Redesigning a nanobody against a GyrI-like protein

The target is a GyrI-like domain-containing protein from Eubacteriales.

Target sequence: MEGDHHIPNFWRETPQETYDKILSLANAEPKGLLGVCANFSGHEFDYFIAASTTKQDLLDLEKLEVPATTWVIFEQEGTIPDLIGGFWSEWLPSSGYRRANENYPDIEVYPDEDFLKDNSKYELWFPVEKE

Starting nanobody, numbered sequentially along the chain: QVQLVESGGGLVQAGGSLRLSCAASGSIYGYTIMGWYRQAPGKQRELVAAISSNGRTNYADSVKGRFTISRDNAKNTVYLQMNSLKPGDTAVYYCNLKAYYRRGADDYWGQGTQVTVSS

Computed backbone of the complex, before any changes:
């Protein structure tokens, strides 16, 4: 359970040159910096700071392939845990959908605004498919 | 990994009050919903009251206005104040914790505590 509450430190400790490299590749939707939760094993996952790109030269950065799917998007209505709770406990049970399988990440989207500012806007994207 | 310890059940006269407590121990993070379910003999287990980590509450119609749920997030403890008890409230009361993570939810149950309301 350590992964989620280590995430703010991961953002803070990431060198500026890494952010610059990632942003130099950003050219696709969703826009901005992304926090991608992937490679699930039970409740464990890897967390990536990323950007969407169509470029082939990734400057030695890791590529994550995200297959096409339907996304439900939650906008800044609480903390990340609150949005996760809302997805599982409120939206999903009555939706007619299930979360897509473990090969599909969930994604935090931080638009072109500086996400370190107070009042930064963000989105949480969950992959879903019809039951 | 998560243990729920219930207390406060017992025998009470109709019109009386009881306060149930349930403390959760172990590694609990993220968004949680804690609550109480009850099961009378021959009946299915039913929700009594639930409260989320951000304070949202849900009550069964049969207990609205008589029961109050509250929680102490720092102690991971949920309380159920039961007033104006009726013989129909007689049941085993189970503490429940649902914890929500990115890939799903875990669901934990206590052993249950008996509440008996005599007429």
């Amino acid at each position: 359970m350590e992964g989620d509450h280590h995430i703010p430190n991961f953002w803070r400790e990431t060198p500026q040159e890494t952010y610059d490299k990632i942003l130099s590749l950003a050219n696709a939707e969703p826009k901005g910096l992304l926090g991608v939760c992937a490679n699930f094993s039970g409740h464990e996952f890897d967390y990536f700071i990323a950007a969407s790109t169509t470029k082939q030269d990734l400057l030695d950065l890791e590529k994550l392939e995200v297959p096409a799917t339907t996304w439900v998007i939650f906008e800044q209505e609480g903390t990340i845990p609150d949005l996760i709770g809302g997805f599982w406990s409120e939206w999903l049970p009555s939706s007619g959908y299930r979360r897509a399988n473990e090969n599909y990440p969930d994604i935090e989207v931080y638009p072109d605004e500086d996400f370190l500012k107070d009042n930064s806007k963000y989105e949480l994207w969950f992959p879903v498919e019809k039951e | 990994q998560v243990q729920l310890v219930e207390s406060g059940g017992g025998l009470v006269q109709a019109g009386g009050s009881l306060r149930l407590s349930c403390a959760a121990s172990g590694s609990i993070y993220g968004y949680t919903i804690m609550g109480w379910y009850r099961q009378a003999p021959g009946k299915q287990r039913e929700l009594v009251a639930a409260i989320s980590s951000n304070g949202r509450t849900n009550y069964a119609d049969s207990v609205k206005g008589r029961f109050t749920i509250s929680r102490d997030n720092a102690k991971n403890t949920v309380y159920l104040q039961m007033n104006s008890l009726k013989p129909g409230d007689t049941a085993v009361y189970y503490c429940n914790l649902k914890a929500y993570y990115r890939r799903g939810a875990d669901d934990y149950w206590g052993q249950g505590t008996q509440v008996t309301v005599s007429s």

All structures and binding effects here are predictions from evaluating modelled interfaces, not measurements.

What does Tyr101Phe/Asp106Thr do to the nanobody's CDR3? The starting design, our reference, has no reliable pose, so none of its residues has known contacts. Prediction: the modelled interface deteriorates. Removing a hydroxyl and a negative charge leaves the binder's placement uncertain.

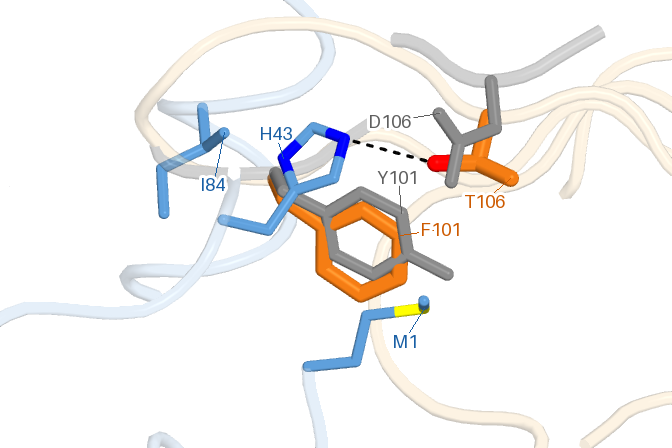
Tyr101Phe/Asp106Thr with target His43 and Ile84, showing old side chains in gray, new ones in orange and target residues in blue. Dashes in these pictures mark polar contacts in a single prediction; the text follows the consensus of the predictions, so the two can differ.

How does Gly30Arg/Arg102Lys fare, spanning CDR1 and CDR3? Prediction: the modelled interface deteriorates here too. The extra positive charge brings no dependable pose.

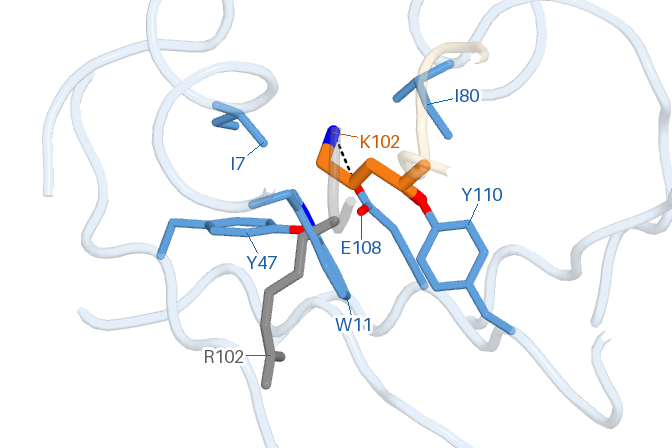
Arg102Lys with target Trp11, Glu108 and Tyr110, the reference laid onto the mutant's pose.

What about Arg56Asn in CDR2? Prediction: with this shorter, neutral side chain, the modelled interface deteriorates. There are no trustworthy contacts to explain why.

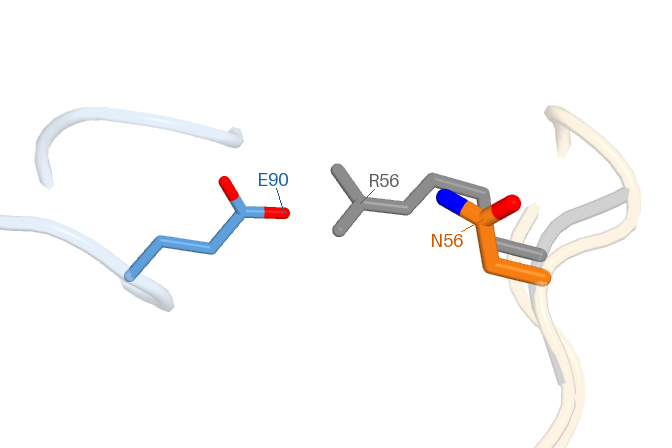
Arg56Asn with target Glu90.

What happens with Gly30Tyr/Arg103Pro, in CDR1 and CDR3? Prediction: the modelled interface deteriorates. Both replacements restrict the backbone, yet the pose stays unresolved.

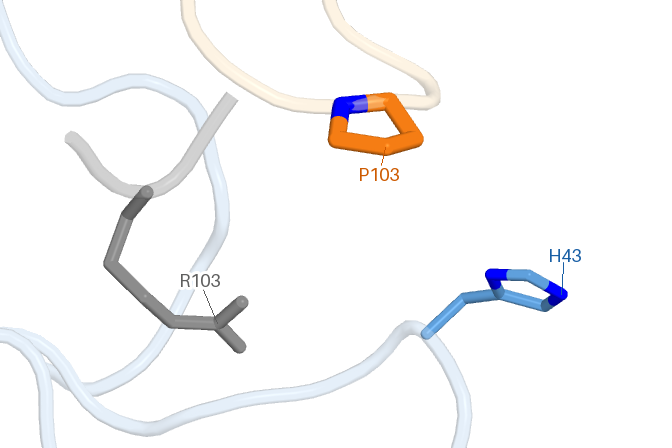
Arg103Pro with target His43, the reference laid onto the mutant's pose.

How do those loops respond to Tyr31Leu/Tyr100Ile? Prediction: trading two aromatic rings for branched aliphatic side chains makes the modelled interface deteriorate, again without a clear docking position.

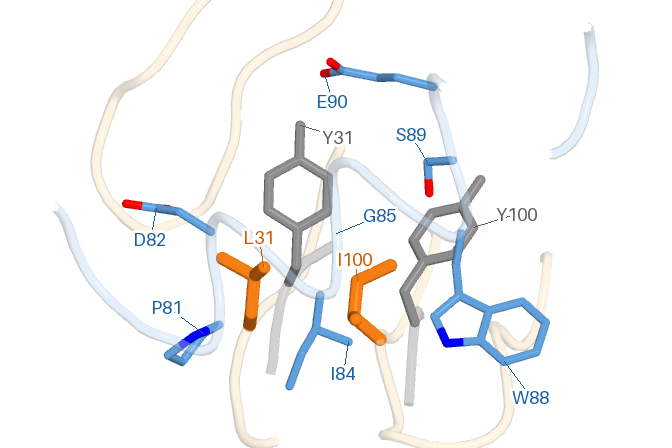
Tyr31Leu/Tyr100Ile with target Asp82, Gly85, Trp88 and Ser89.

What does Ile33Arg do in CDR1? Prediction: the modelled interface deteriorates. A charge replaces a hydrophobic side chain, but no partner can be assigned to it.

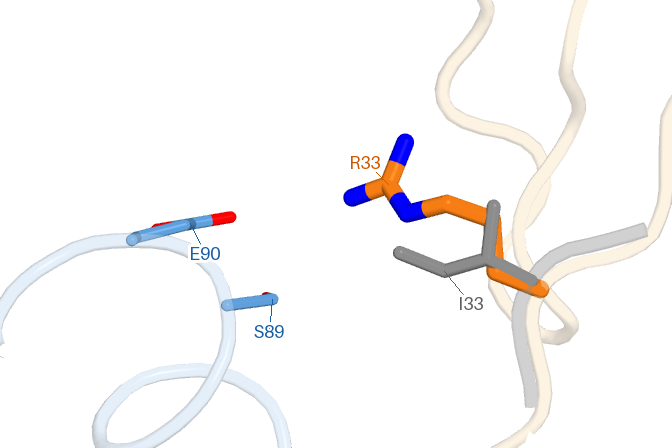
Ile33Arg with target Ser89 and Glu90.

And Arg103Ile/Gly104Leu, at adjacent CDR3 positions? Prediction: the loop becomes more hydrophobic and the modelled interface deteriorates, with the orientation still in doubt.

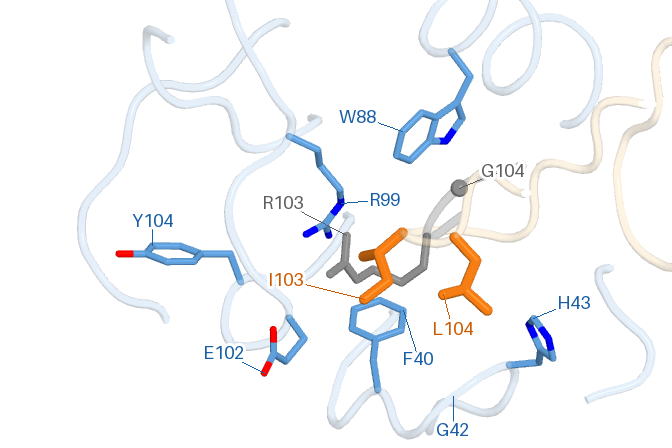
Arg103Ile/Gly104Leu with target Phe40, Trp88 and Arg99.

How does Arg102Tyr/Gly104Val compare in the same loop? Prediction: the modelled interface again deteriorates, and no convincing pose emerges.

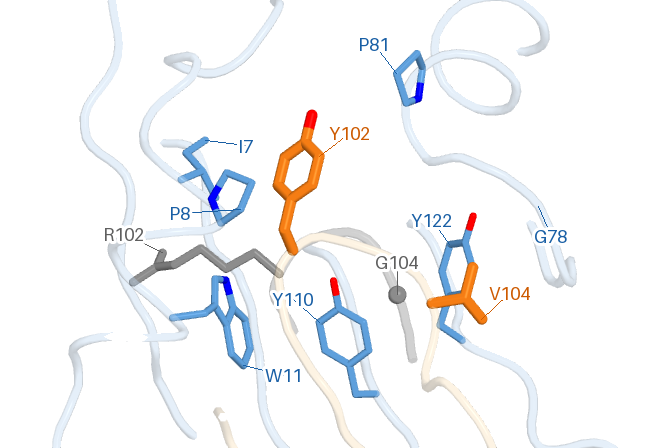
Arg102Tyr/Gly104Val with target Ile7, Trp11 and Tyr110, the reference laid onto the mutant's pose.

What if CDR1 takes Tyr29Ile/Tyr31Leu? Prediction: without these two rings the modelled interface deteriorates. The placement is too uncertain to suggest a cause.

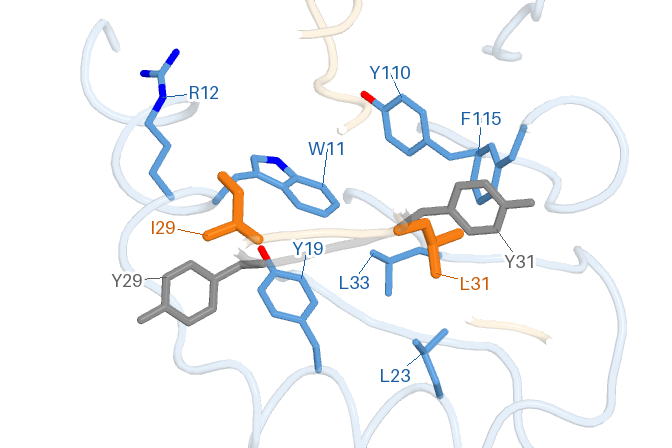
Tyr29Ile/Tyr31Leu with target Trp11, Tyr19 and Phe115, the reference laid onto the mutant's pose.

What does Gly104Met do alone in CDR3? Prediction: the modelled interface deteriorates, and the pose remains unsettled. Leucine and valine here also belonged to poorer mutants, so the loop may need glycine's flexibility or small size. The starting design is still the reference.

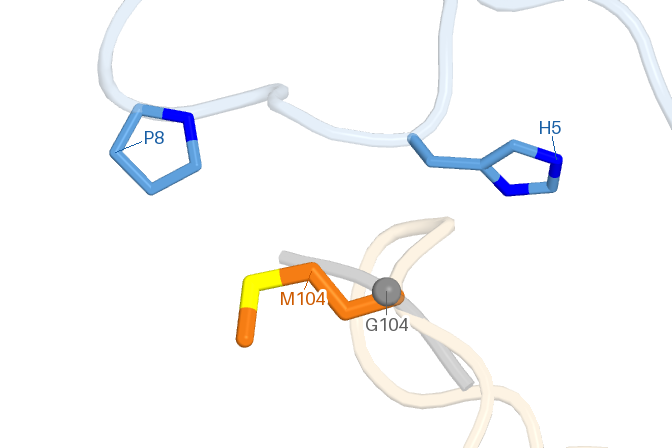
Gly104Met with target His5 and Pro8, the reference laid onto the mutant's pose.

What comes of Tyr31Phe/Arg103Leu, in CDR1 and CDR3, where neither old residue has an established contact? Prediction: the modelled interface improves greatly, and this mutant becomes the reference. A credible pose appears, with the binder's Phe31 resting against Asp82 and Gly85 on a target helix, and its Leu103 against the target's Phe40, Arg99 and Glu102.

Glycine leaves helix surface exposed, which could suit a flat ring. Leucine can cover Phe40 and the aliphatic parts of the two charged residues without bringing a positive charge near Arg99. Still, neither replacement can be credited alone. Isoleucine and proline at 103 did not help alongside other replacements, so shape or context probably matters as well as charge.

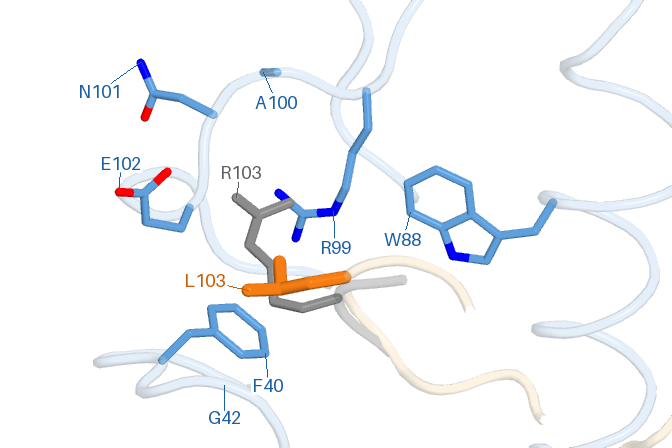
Arg103Leu with target Phe40, Arg99 and Glu102.

What is the effect of Asn54Ser/Asp106Ser? The binder's Asn54, in CDR2, only grazes target Asp82, while its Asp106, in CDR3, hydrogen-bonds to target His43. Prediction: the modelled interface deteriorates sharply. The pose becomes unreliable again. Serine is shorter than aspartate and uncharged, so it may fail to hold the histidine, though the change at 54 could contribute.

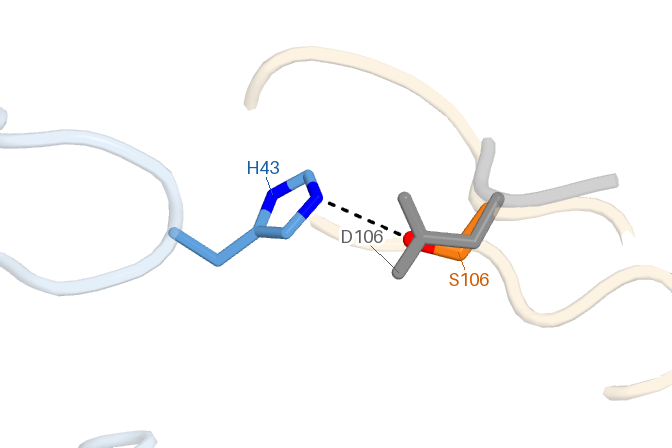
Asp106Ser with target His43.

How about Arg102Leu/Asp106Phe in CDR3? The binder's Arg102 lies against the target's Cys37, Phe40, Phe45 and Ile84, makes a backbone hydrogen bond with Trp88, and forms salt bridges with the target's Asp106 and Glu108. The binder's own Asp106 bonds to target His43.

Prediction: the modelled interface deteriorates severely. No dependable pose survives. Arginine seems well matched to a site with hydrophobic walls and acidic partners, whereas leucine offers only the hydrophobic part. Phenylalanine also cannot reproduce aspartate's hydrogen bond, so either loss could be responsible.

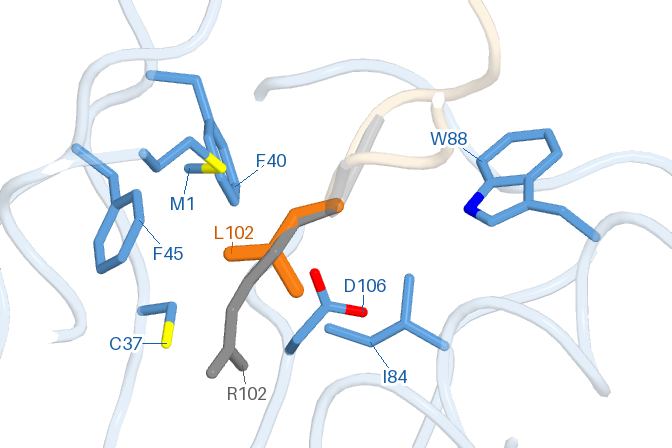
Arg102Leu with target Phe40, Phe45, Ile84 and Asp106.

What does Asn54Ile/Ala99Leu change? The binder's Asn54 brushes target Asp82, and its Ala99, in CDR3, has no consistent contact with the target. Prediction: the modelled interface improves, and both replacements join the reference.

Ile54 still only skims Asp82, and Leu99 finds no steady partner. Elsewhere, the binder's Arg102 gains packing against target Asp106, while its Tyr101 loses packing against target Gly42. The larger side chains may adjust how the loops sit, but their own contacts do not explain the gain.

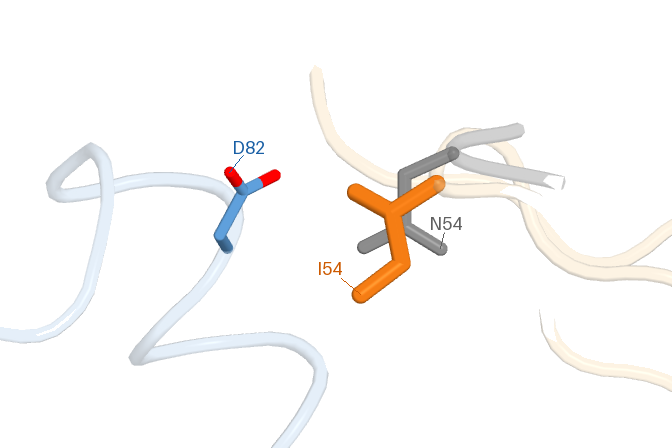
Asn54Ile with target Asp82.

What happens with Ile54His/Tyr101His? The binder's Ile54 sits at the edge of target Asp82. Its Tyr101 leans on target His43 and makes a backbone hydrogen bond with Trp88. Prediction: the modelled interface deteriorates substantially.

Yet His54 now packs against Asp82 and hydrogen-bonds to it, while His101 keeps the tyrosine's contacts and adds a hydrogen bond to His43. The visible loss is the binder's Phe31 leaving target Asp82. The new bonds may not repay the cost of stripping water from polar groups, or of disturbing that packing. Extra hydrogen bonds do not guarantee a better design.

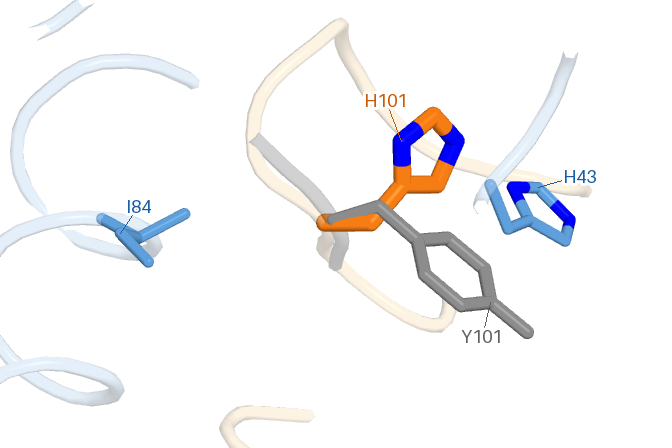
Tyr101His with target His43 and Ile84.

How does Ile33Tyr/Arg56Phe fare? The binder's Ile33, in CDR1, lightly touches target Ser89, and its Arg56, in CDR2, forms a salt bridge with Glu90. Prediction: the modelled interface deteriorates.

Tyr33 only grazes Ser89 and Glu90, and Phe56 has no lasting contact. Losing the salt bridge is the likeliest cause, consistent with the earlier result for Arg56Asn alone, although the tyrosine may play a part.

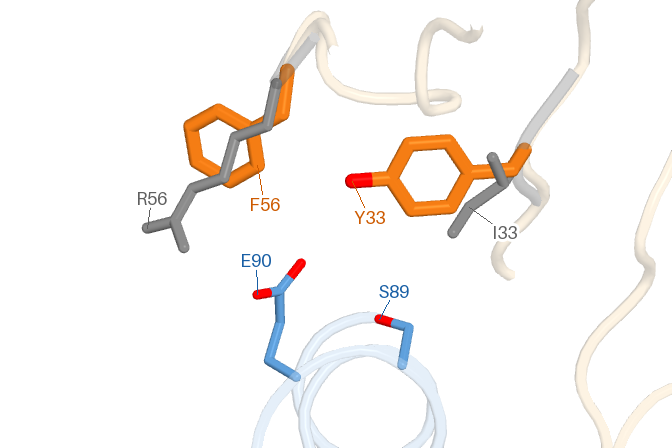
Ile33Tyr/Arg56Phe with target Ser89 and Glu90.

What does Ala105Pro do in CDR3, where the alanine makes no regular contact with the target? Prediction: the modelled interface improves, making this mutant the reference.

The binder's Pro105 now packs against target Trp88. Proline's ring tends to sit well on aromatic faces, and its constrained backbone may also steady the loop. As the only replacement in this mutant, it can take the credit.

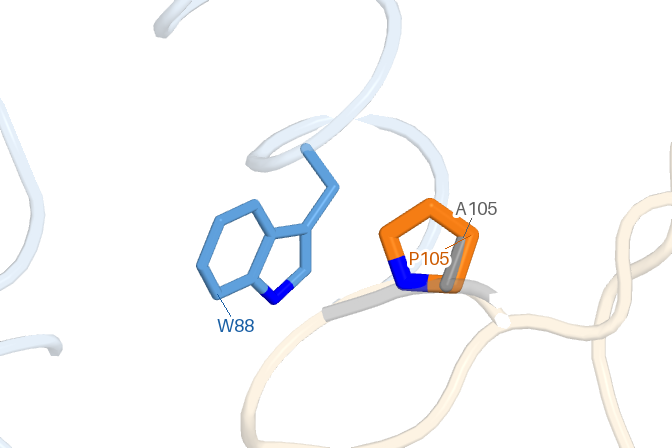
Ala105Pro with target Trp88.

What about Arg102Lys/Leu103Phe in CDR3? The binder's Arg102 keeps its packing and backbone bond, and now forms salt bridges with target Asp4, Asp106 and Glu108. Its Leu103 rests on the target's Phe40, Arg99 and Glu102. Prediction: the modelled interface deteriorates drastically.

Although both replacements look conservative, the binder loses its defined pose. Lysine keeps the charge but lacks the broad guanidinium group that can engage several carboxylates, and phenylalanine may be too bulky for leucine's place. The two effects cannot be separated here.

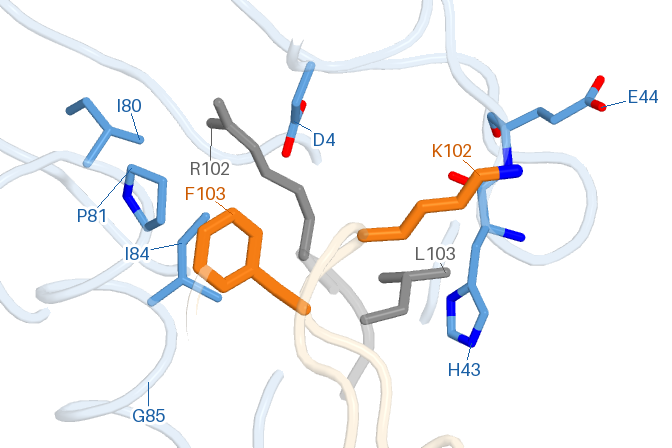
Arg102Lys/Leu103Phe with target Asp4, His43 and Ile84, the mutant laid onto the reference's pose.

The best design overall carries Tyr31Phe/Asn54Ile/Ala99Leu/Arg103Leu/Ala105Pro. Its modelled interface is greatly improved over the start, though predicted with only moderate confidence.

Final nanobody sequence: QVQLVESGGGLVQAGGSLRLSCAASGSIYGFTIMGWYRQAPGKQRELVAAISSIGRTNYADSVKGRFTISRDNAKNTVYLQMNSLKPGDTAVYYCNLKLYYRLGPDDYWGQGTQVTVSS

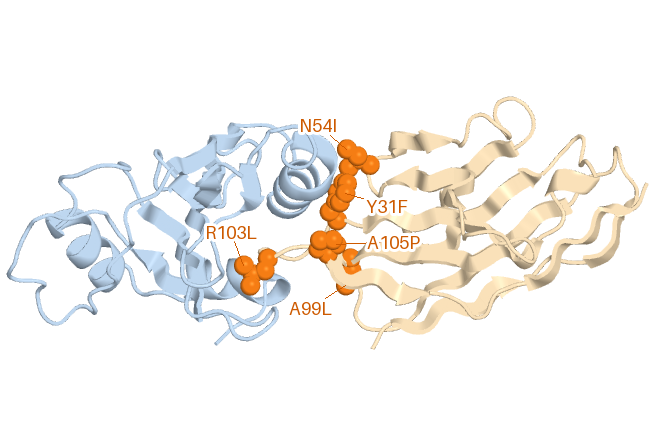
The final complex, with the target in pale blue, the binder in pale orange and side chains that differ from the start as orange spheres.

The predictions favor an interface built around CDR3, with arginine at binder position 102 lying against the target's hydrophobic residues and pairing with its Asp4, Asp106 and Glu108. Beside it, they favor leucine at 103 for target Phe40, Arg99 and Glu102, glycine at 104, and proline at 105 for target Trp88. The binder's Tyr101 and Asp106 hold target His43 through packing and a hydrogen bond, respectively.

Around this core, the predictions favor aromatic rings on the target's helices: binder Tyr29 on Asp4 and His5, Phe31 on Asp82 and Gly85, and Tyr100 on Gly85, Trp88 and Ser89. The binder's Arg56 supplies a positive partner for target Glu90, while Ile54 and Leu99 help as a pair for unclear reasons.

The predictions argue against replacing the binder's Arg102, even with lysine, removing the charge at 56 or 106, enlarging Gly104, swapping those aromatic rings for aliphatic side chains, or adding polar contacts at the expense of packing. Most of these cautions come from paired replacements, so they are firmer for the combinations than for any single position.